User: What is the target, and where does the binder sit?

Expert: It is an Fe2OG dioxygenase domain-containing protein from flowering plants. The site runs along the target helix bearing Y50, L57 and M64, past the strand around V144, to the sheet around L88 and Y174. All structures and binding effects here are computed, and none is measured.

User: The target sequence is: MEGYFENLPLMPLYESFGIKNFQSLEQLQSFTNLMWPEGNPILSEIMYSYFKQVSELENMVKRMVFESFGVEGYYDSLVESTTYRLRLMKYNAPGTDEAIVGFVPHKDYSFVTILGQNDVSGLEIQSKDGKWITVKPSTSSFIVMVGEVFMAWSNDRLHAPLHHVIMTGDGVRYSVAVLSQCEDTVQVPKEMVDDDHPLRYKPFSHNAYHAFVLTKDATTLKTKIKAFCGVDHLL

The starting 76-residue minibinder is: MEDLLDEEILKQLRKGIKDVLKKSKEPVDLHFTLHASSSELLKKFLKAFPQIFEVDNLEKRAKKANKKKAEDIFEF

Co-folded model of the target and the binder:
Amino acid sequence: MEGYFENLPLMPLYESFGIKNFQSLEQLQSFTNLMWPEGNPILSEIMYSYFKQVSELENMVKRMVFESFGVEGYYDSLVESTTYRLRLMKYNAPGTDEAIVGFVPHKDYSFVTILGQNDVSGLEIQSKDGKWITVKPSTSSFIVMVGEVFMAWSNDRLHAPLHHVIMTGDGVRYSVAVLSQCEDTVQVPKEMVDDDHPLRYKPFSHNAYHAFVLTKDATTLKTKIKAFCGVDHLL
Amino acid sequence: MEDLLDEEILKQLRKGIKDVLKKSKEPVDLHFTLHASSSELLKKFLKAFPQIFEVDNLEKRAKKANKKKAEDIFEF
Repeated sequence: MEGYFENLPLMPLYESFGIKNFQSLEQLQSFTNLMWPEGNPILSEIMYSYFKQVSELENMVKRMVFESFGVEGYYDSLVESTTYRLRLMKYNAPGTDEAIVGFVPHKDYSFVTILGQNDVSGLEIQSKDGKWITVKPSTSSFIVMVGEVFMAWSNDRLHAPLHHVIMTGDGVRYSVAVLSQCEDTVQVPKEMVDDDHPLRYKPFSHNAYHAFVLTKDATTLKTKIKAFCGVDHLL
Repeated sequence: MEDLLDEEILKQLRKGIKDVLKKSKEPVDLHFTLHASSSELLKKFLKAFPQIFEVDNLEKRAKKANKKKAEDIFEF
């Protein structure tokens, strides 16, 4: 979901901005000129510098994963087809010690997500055994998470984690996500198909998947990526 | 690449990712926290968030952006 969001029934504390085309300083100036009539060149430079450093960090991580799978030959093509989304998030303080859902449980439909956060707690990531792991808040670190499209690309060698935000207390939580996306057709590399990993996903458009997850039909699905592009066996 | 990550941290990260991905026939939970020296930019950016979320007529400006080539600035 992109653009500005507030007052969502299931997430009353949540506000966010989604920004798609921000990979150049000029594009970021277009954003800041819409928000501030006189412009905001200092903020534009901060946002651009942040994107540049975080996208380089993501690229290093993606390369290491590709090398580990023995598929580094796909890296250059992937980087050339990669675009990014920027999401700026605010969670208002609930003002109580009772836990309030800031963001409902979900998986990211990105390739990779890199998340920065302030020092207010709230993020929990679910491990495969169903346990919720609290992520310690820190302005000195980034959280790296695999998205559903990378899970599909890897033919289920990677698992996209379920996560949510739970709010307590008087602190306002801020976070910023850089979410990568593939502009070319996503296709499982042939090297990722073997006896232990039979082909599980049809070729698909990442943009089409992004549109699919916003539909009413998708909101009830537990395994959205498999419903969208899974190769059926008994499903 | 400037000083995003220390060379020793890069070496440890590379090895850690490789080891985790080599060992499993089951899908791997690959999520982790990275400490980066570039966190000064993160701090500067987060300091601006109150002013971003307090822009006058925020909902109205976001709606205008949506009508004005949203693919170029905002995603829908």

Each variant modifies the best binder so far, the parent. What does L4→F/F32→A/L34→N/P50→I do?

Expert: Predicted affinity falls sharply, and no reliable complex emerges. In the parent, binder F32 and L34 pair with the target strand and cover its V144, while L4 touches target L57 and P50 touches target Y174. Stripping hydrophobic surface from the binder strand is a plausible cause.

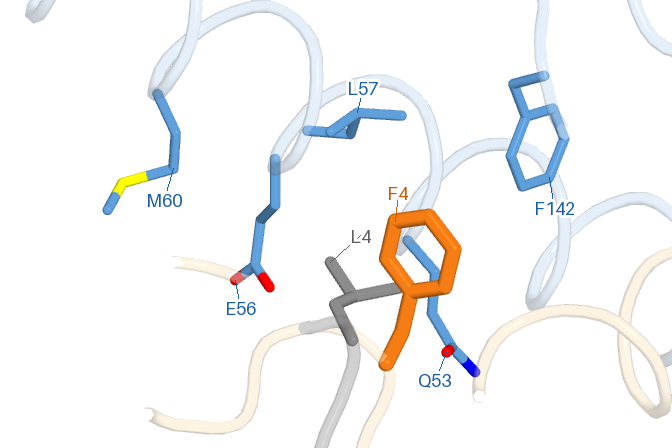
Binder L4→F near target Q53, E56 and L57, with the old side chain gray, the new one orange and target residues blue. The close-ups each come from a single predicted structure, whose polar contacts are dashed; the text follows the consensus of the predictions, so the two can differ.

User: And F32→H/S38→L/L58→I/E59→D?

Expert: Predicted affinity falls. Binder H32 keeps the backbone hydrogen bond to target V144 but loses the packing on V61 and V144, perhaps because histidine is too polar there. Binder L38 trades a hydrogen bond to target Q53 for packing. I58 still touches target Y4 and F17, and D59 leaves a negative charge near target E6.

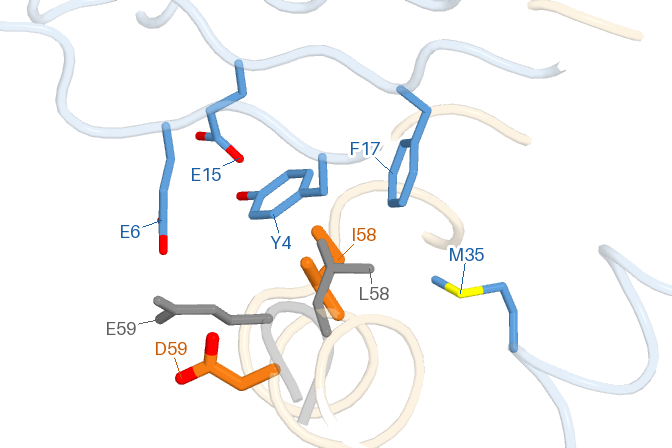
Binder L58→I/E59→D near target Y4, E6 and F17.

User: What about L21→T/F45→V/L46→N/E75→Q?

Expert: Predicted affinity holds about level, so the parent stays. Binder V45 retains only target I46 and Y50 from phenylalanine's broad patch, and N46 shifts from target Y174 and its neighbors to T139. A new hydrogen bond from binder T21 to target S68 may compensate somewhat, but the contacts don't explain the tolerance well.

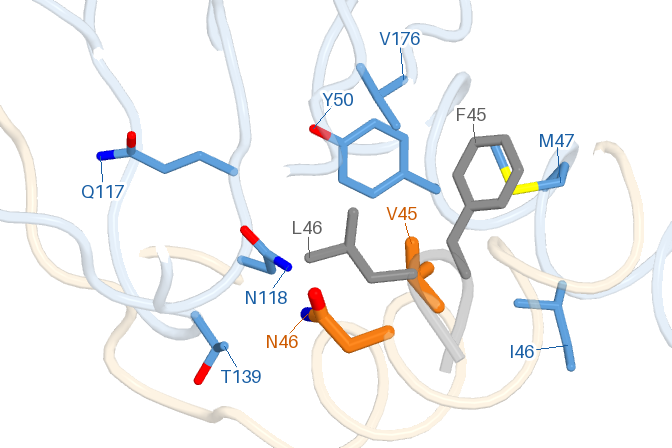
Binder F45→V/L46→N near target I46, Y50 and T139.

User: How does M1→K/L34→K/K43→E/F45→V fare?

Expert: There is a large fall in predicted affinity, with no dependable binding arrangement. Valine at binder 45 has already been tolerated in other company, so suspicion turns to K34, which puts a charge where leucine covers target L57 and V144. The new charges at binder 1 and 43 could also contribute.

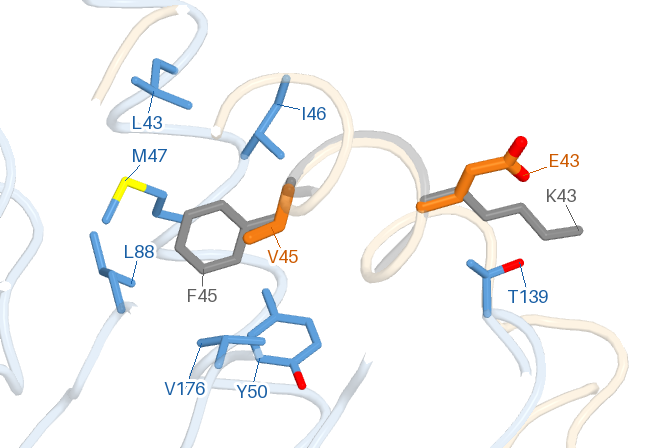
Binder F45→V/K43→E near target Y50, L88 and T139.

User: What happens with I17→Y/L41→G/L58→V/E71→R?

Expert: This lowers predicted affinity. Binder G41 has no side chain to press against target S49, Y50 and Q53, and glycine can destabilize a helix. Binder Y17 loses target V65, and V58 loses target Y4, so the cost may be spread around.

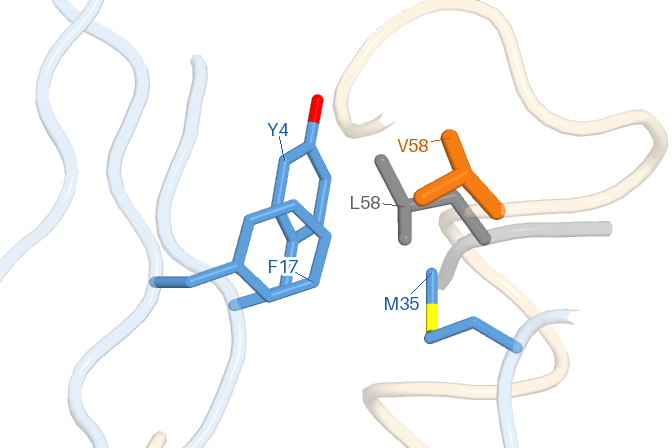
Binder L58→V near target Y4 and F17.

User: And L42→Q/K43→L/R61→K/I73→L?

Expert: Predicted affinity hardly moves. Binder Q42 still lies against target Y50 and F142 and adds a hydrogen bond to the S141 backbone, while L43 keeps target T139. Binder K61 loses arginine's hold on target L34, M35 and P37, so gains and losses may cancel.

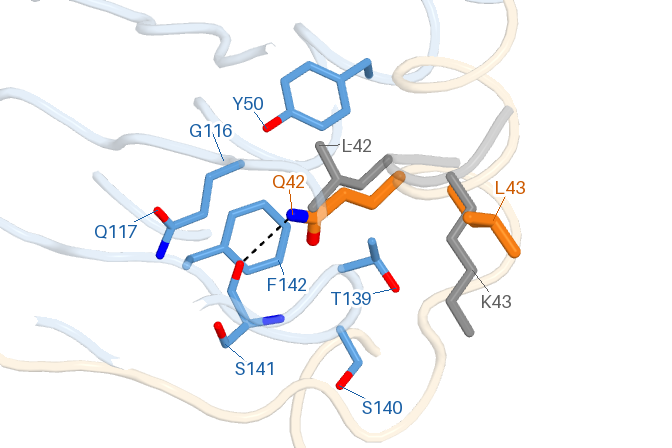
Binder L42→Q/K43→L near target Y50, T139 and S141.

User: What does L13→F/F32→I/T33→V/F45→V give?

Expert: It gives a fall in predicted affinity. Binder I32 preserves strand pairing but no longer packs on target V61 and V144, suggesting that hydrophobicity alone is insufficient and shape matters. Binder V45 again covers less of the target, while F13 and V33 keep much the same neighbors.

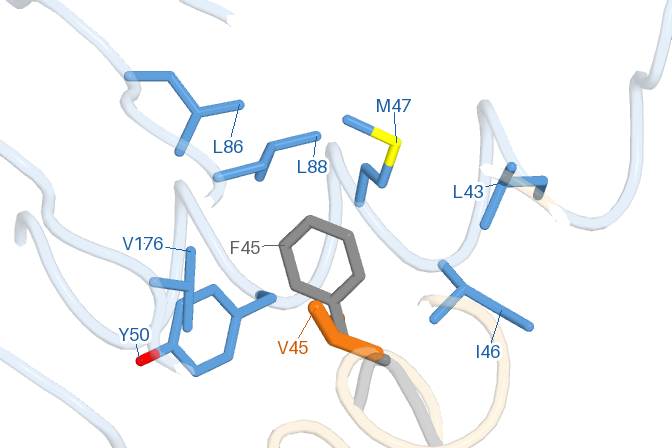
Binder F45→V near target I46, M47 and Y50.

User: How about L30→F/L41→F/P50→I/E71→N?

Expert: Predicted affinity rises, and this becomes the parent. Binder F30 keeps target V146 and L158, reaches V61 and V65, and forms backbone hydrogen bonds with V146 and H159. Binder F41 adds target V54 and F142. The larger rings plausibly fill hydrophobic space that leucine leaves open. Binder I50 still touches target Y174, and N71 has no lasting partner.

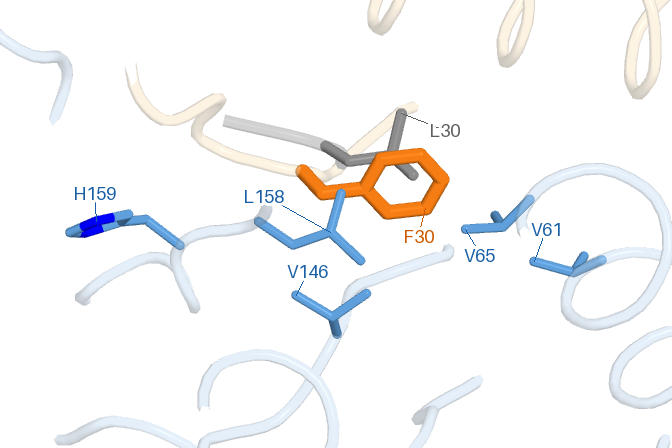
Binder L30→F near target V61, V65, V146 and L158.

User: What does I17→L/E26→D/F74→W/E75→L do?

Expert: It leaves predicted affinity about the same, and the parent stands. Binder D26 gains a hydrogen bond to target H197, while L75 gives up salt bridges to target R85 and R87, possibly an even trade. Binder L17 loses target V65, and W74 only grazes the surface.

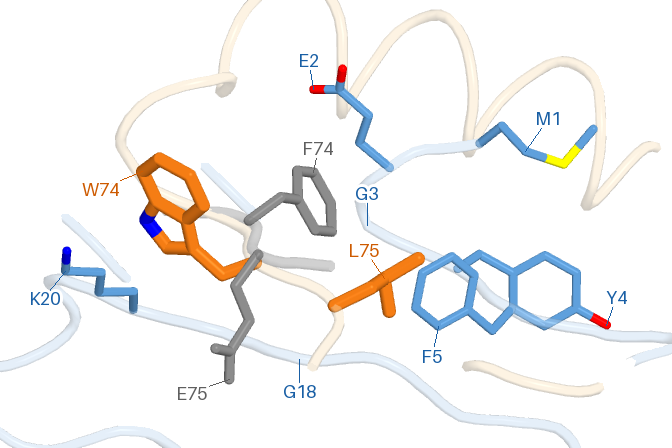
Binder E75→L/F74→W near target E2, G18 and K20.

User: And F30→L/F41→L/N71→E?

Expert: Predicted affinity falls. Binder L30 loses target V61 and V65, and L41 loses target V54 and F142, while E71 gains a hydrogen bond to target K20. Since I50 remains, it cannot account for the earlier rise alone. The phenylalanines are the likely contributors, though neither is isolated.

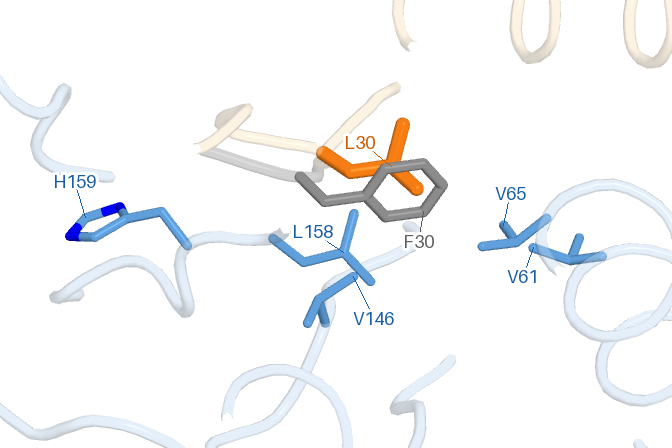
Binder F30→L near target V61, V65 and V146.

User: What about L13→I/A36→V/S39→P/A48→G?

Expert: No clear change in predicted affinity results. Binder I13 adds target L57 and M60, and V36 packs on target S140 and F142. Binder P39 loosens from target T139 and S140, and G48 leaves target I46, which may offset the gains.

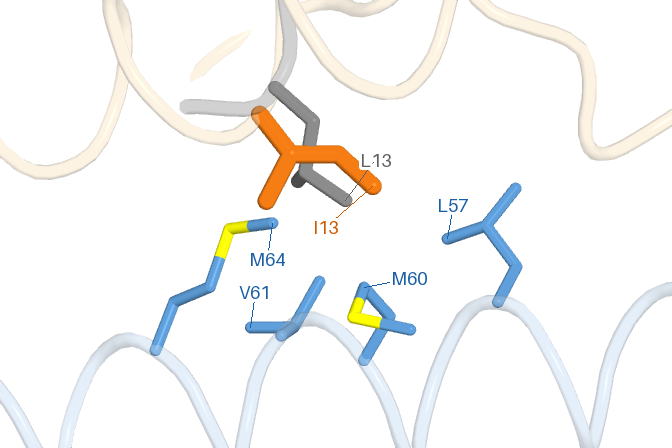
Binder L13→I near target L57, M60, V61 and M64.

User: How does F32→Y/A36→G/F53→Q/F76→T do?

Expert: Predicted affinity falls steeply. Binder F53 nestles among target Y4, E15, S16, L88, M89 and K90. Glutamine hydrogen-bonds to Y4 and E15 but abandons most of that packing, probably a poor exchange. Binder Y32 also loses its packing on target V144, while G36 keeps its backbone bond to target S140.

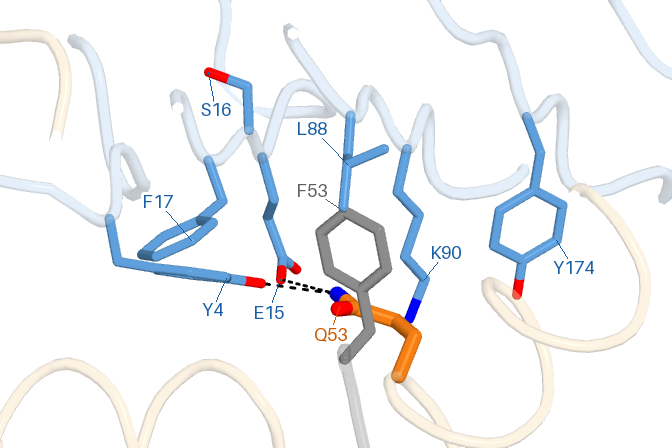
Binder F53→Q near target Y4, E15, L88 and K90.

User: And L13→S/I50→L/F74→L?

Expert: The fall in predicted affinity is large. Binder S13 only brushes target V61 and M64, where leucine packs. Binder L50 keeps target Y174, and position 74 has little contact to lose. Placing a small polar group against the hydrophobic helix face is therefore the likeliest cause.

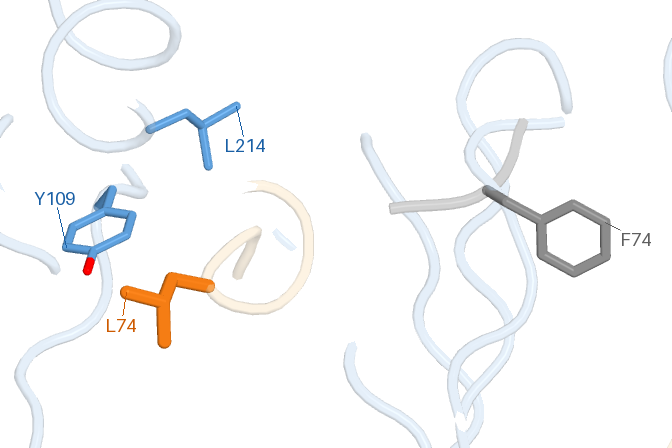
Binder F74→L near target Y109 and L214, with the old binder laid onto the new pose.

User: What comes of L21→I/V28→T/T33→I/N71→D?

Expert: Predicted affinity is essentially unchanged. Binder I21 keeps target V65 and swaps F69 for S68, and I33 barely meets the target strand. Binder T28 loses backbone hydrogen bonds to target R157 and H159, suggesting these are dispensable in this setting.

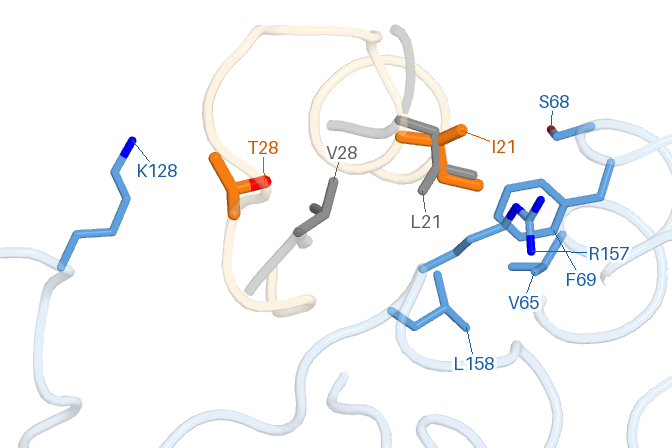
Binder L21→I/V28→T near target V65, S68 and R157.

User: What about K67→E/K68→F/K69→M?

Expert: Predicted affinity rises, making this the new parent. None of the lysines holds a stable target contact. Binder F68 now packs on target N21, Q27, S30, F31 and L34 and pairs with the K20 backbone. Binder M69 meets target G3, F17 and F31, and E67 hydrogen-bonds to target N21. Covering this additional, partly hydrophobic patch probably explains the gain.

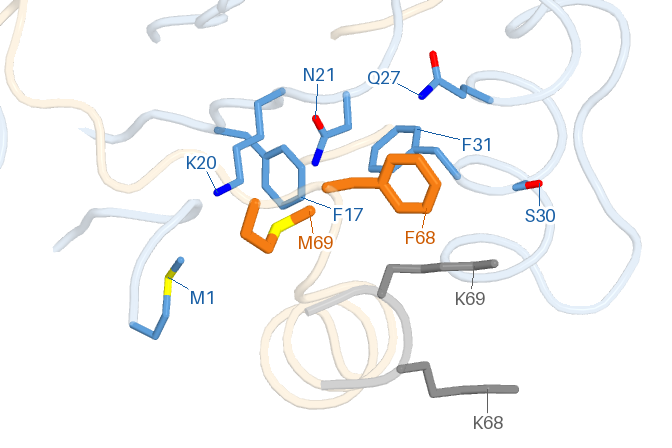
Binder K68→F/K69→M near target F17, N21 and F31, with the old binder laid onto the new pose.

User: And D3→N/K43→A/K44→F/F49→Y?

Expert: Predicted affinity goes down. Binder Y49 keeps target L86 and L88 but loses L43 and M47, perhaps because its hydroxyl fits poorly among nonpolar side chains. Binder A43 and F44 retain target T139 and I46 respectively, and position 3 is peripheral.

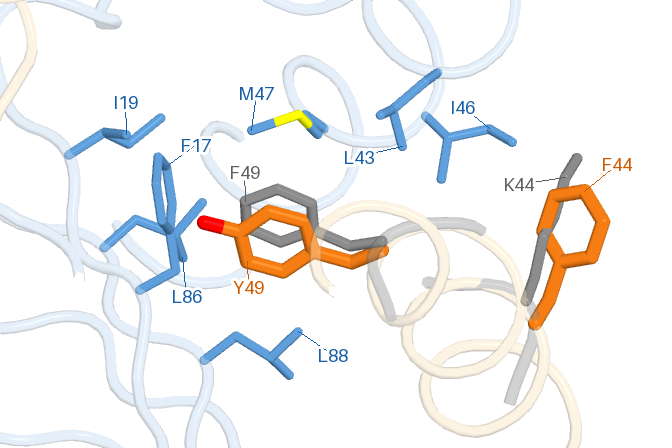
Binder F49→Y/K44→F near target L43, I46, M47 and L88.

User: What does S24→N/H31→V/V55→L/R61→A do?

Expert: It brings a sharp fall in predicted affinity. Binder A61 loses arginine's hydrogen bond to the target L34 backbone and its packing on P37, yet lysine there gave up these contacts in a neutral variant. Binder V31 keeps target I125, M145 and P161, and L55 adds target M35. The contacts don't explain so large a loss.

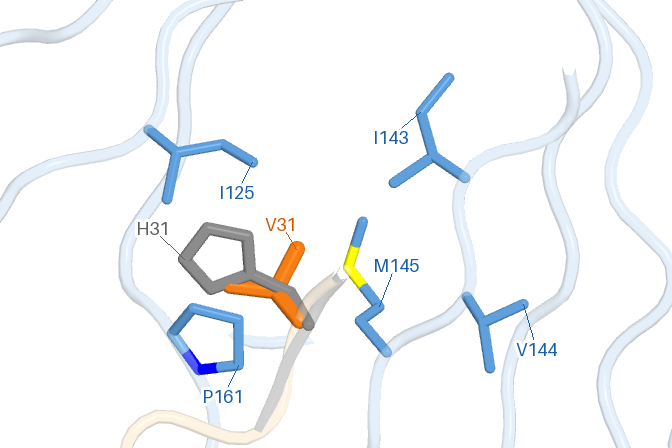
Binder H31→V near target I125, M145 and P161.

User: How about L4→K/I17→M/F45→I/A70→S?

Expert: Predicted affinity falls, so the parent is kept. Binder K4 loses target V54 and F142 and the hydrogen bond to Q53, and I45 retains only target Y50. These losses seem to outweigh binder M17 reaching target V65 and S70 reaching target K20.

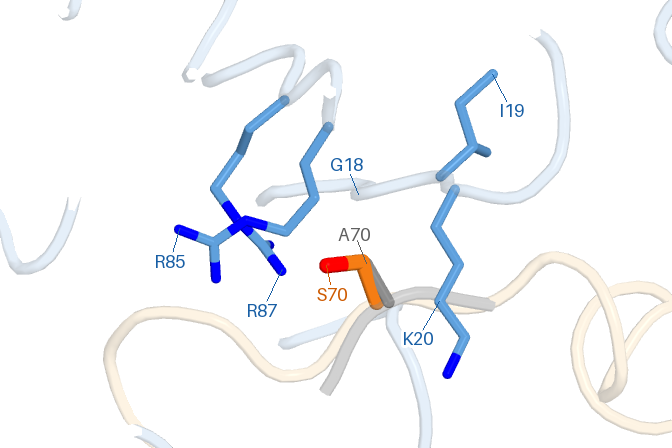
Binder A70→S near target G18, I19, K20 and R87.

User: Which design is best overall?

Expert: The one carrying L30→F/L41→F/P50→I/E71→N and K67→E/K68→F/K69→M, whose predicted affinity is far above the start's.

Its sequence is: MEDLLDEEILKQLRKGIKDVLKKSKEPVDFHFTLHASSSEFLKKFLKAFIQIFEVDNLEKRAKKANEFMANDIFEF

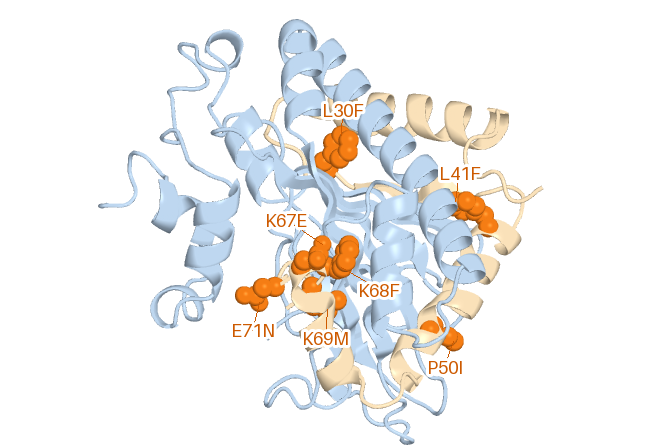
The final complex, with the target pale blue, the binder pale orange and side chains that differ from the start as orange spheres.

User: So what does this target want from a binder?

Expert: The predictions favor broad hydrophobic coverage anchored by strand pairing, although grouped replacements leave individual roles inferred. Binder F30, F32 and L34 pair with target V146, V144 and F142, and leucine or isoleucine at binder 13 covers target M64. Phenylalanine suits binder 41 by target Y50, 49 by target M47 and 53 by target L88. F45 covers a wide patch, though valine can be tolerated. Binder F68 and M69 extend the interface to target F17 and F31.

The predictions disfavor polar or charged side chains at binder 4, 13, 34 and 53, glycine at 41, tyrosine at 49, and every alternative tried to F32. Binder 21, 28 and 42 appear more forgiving.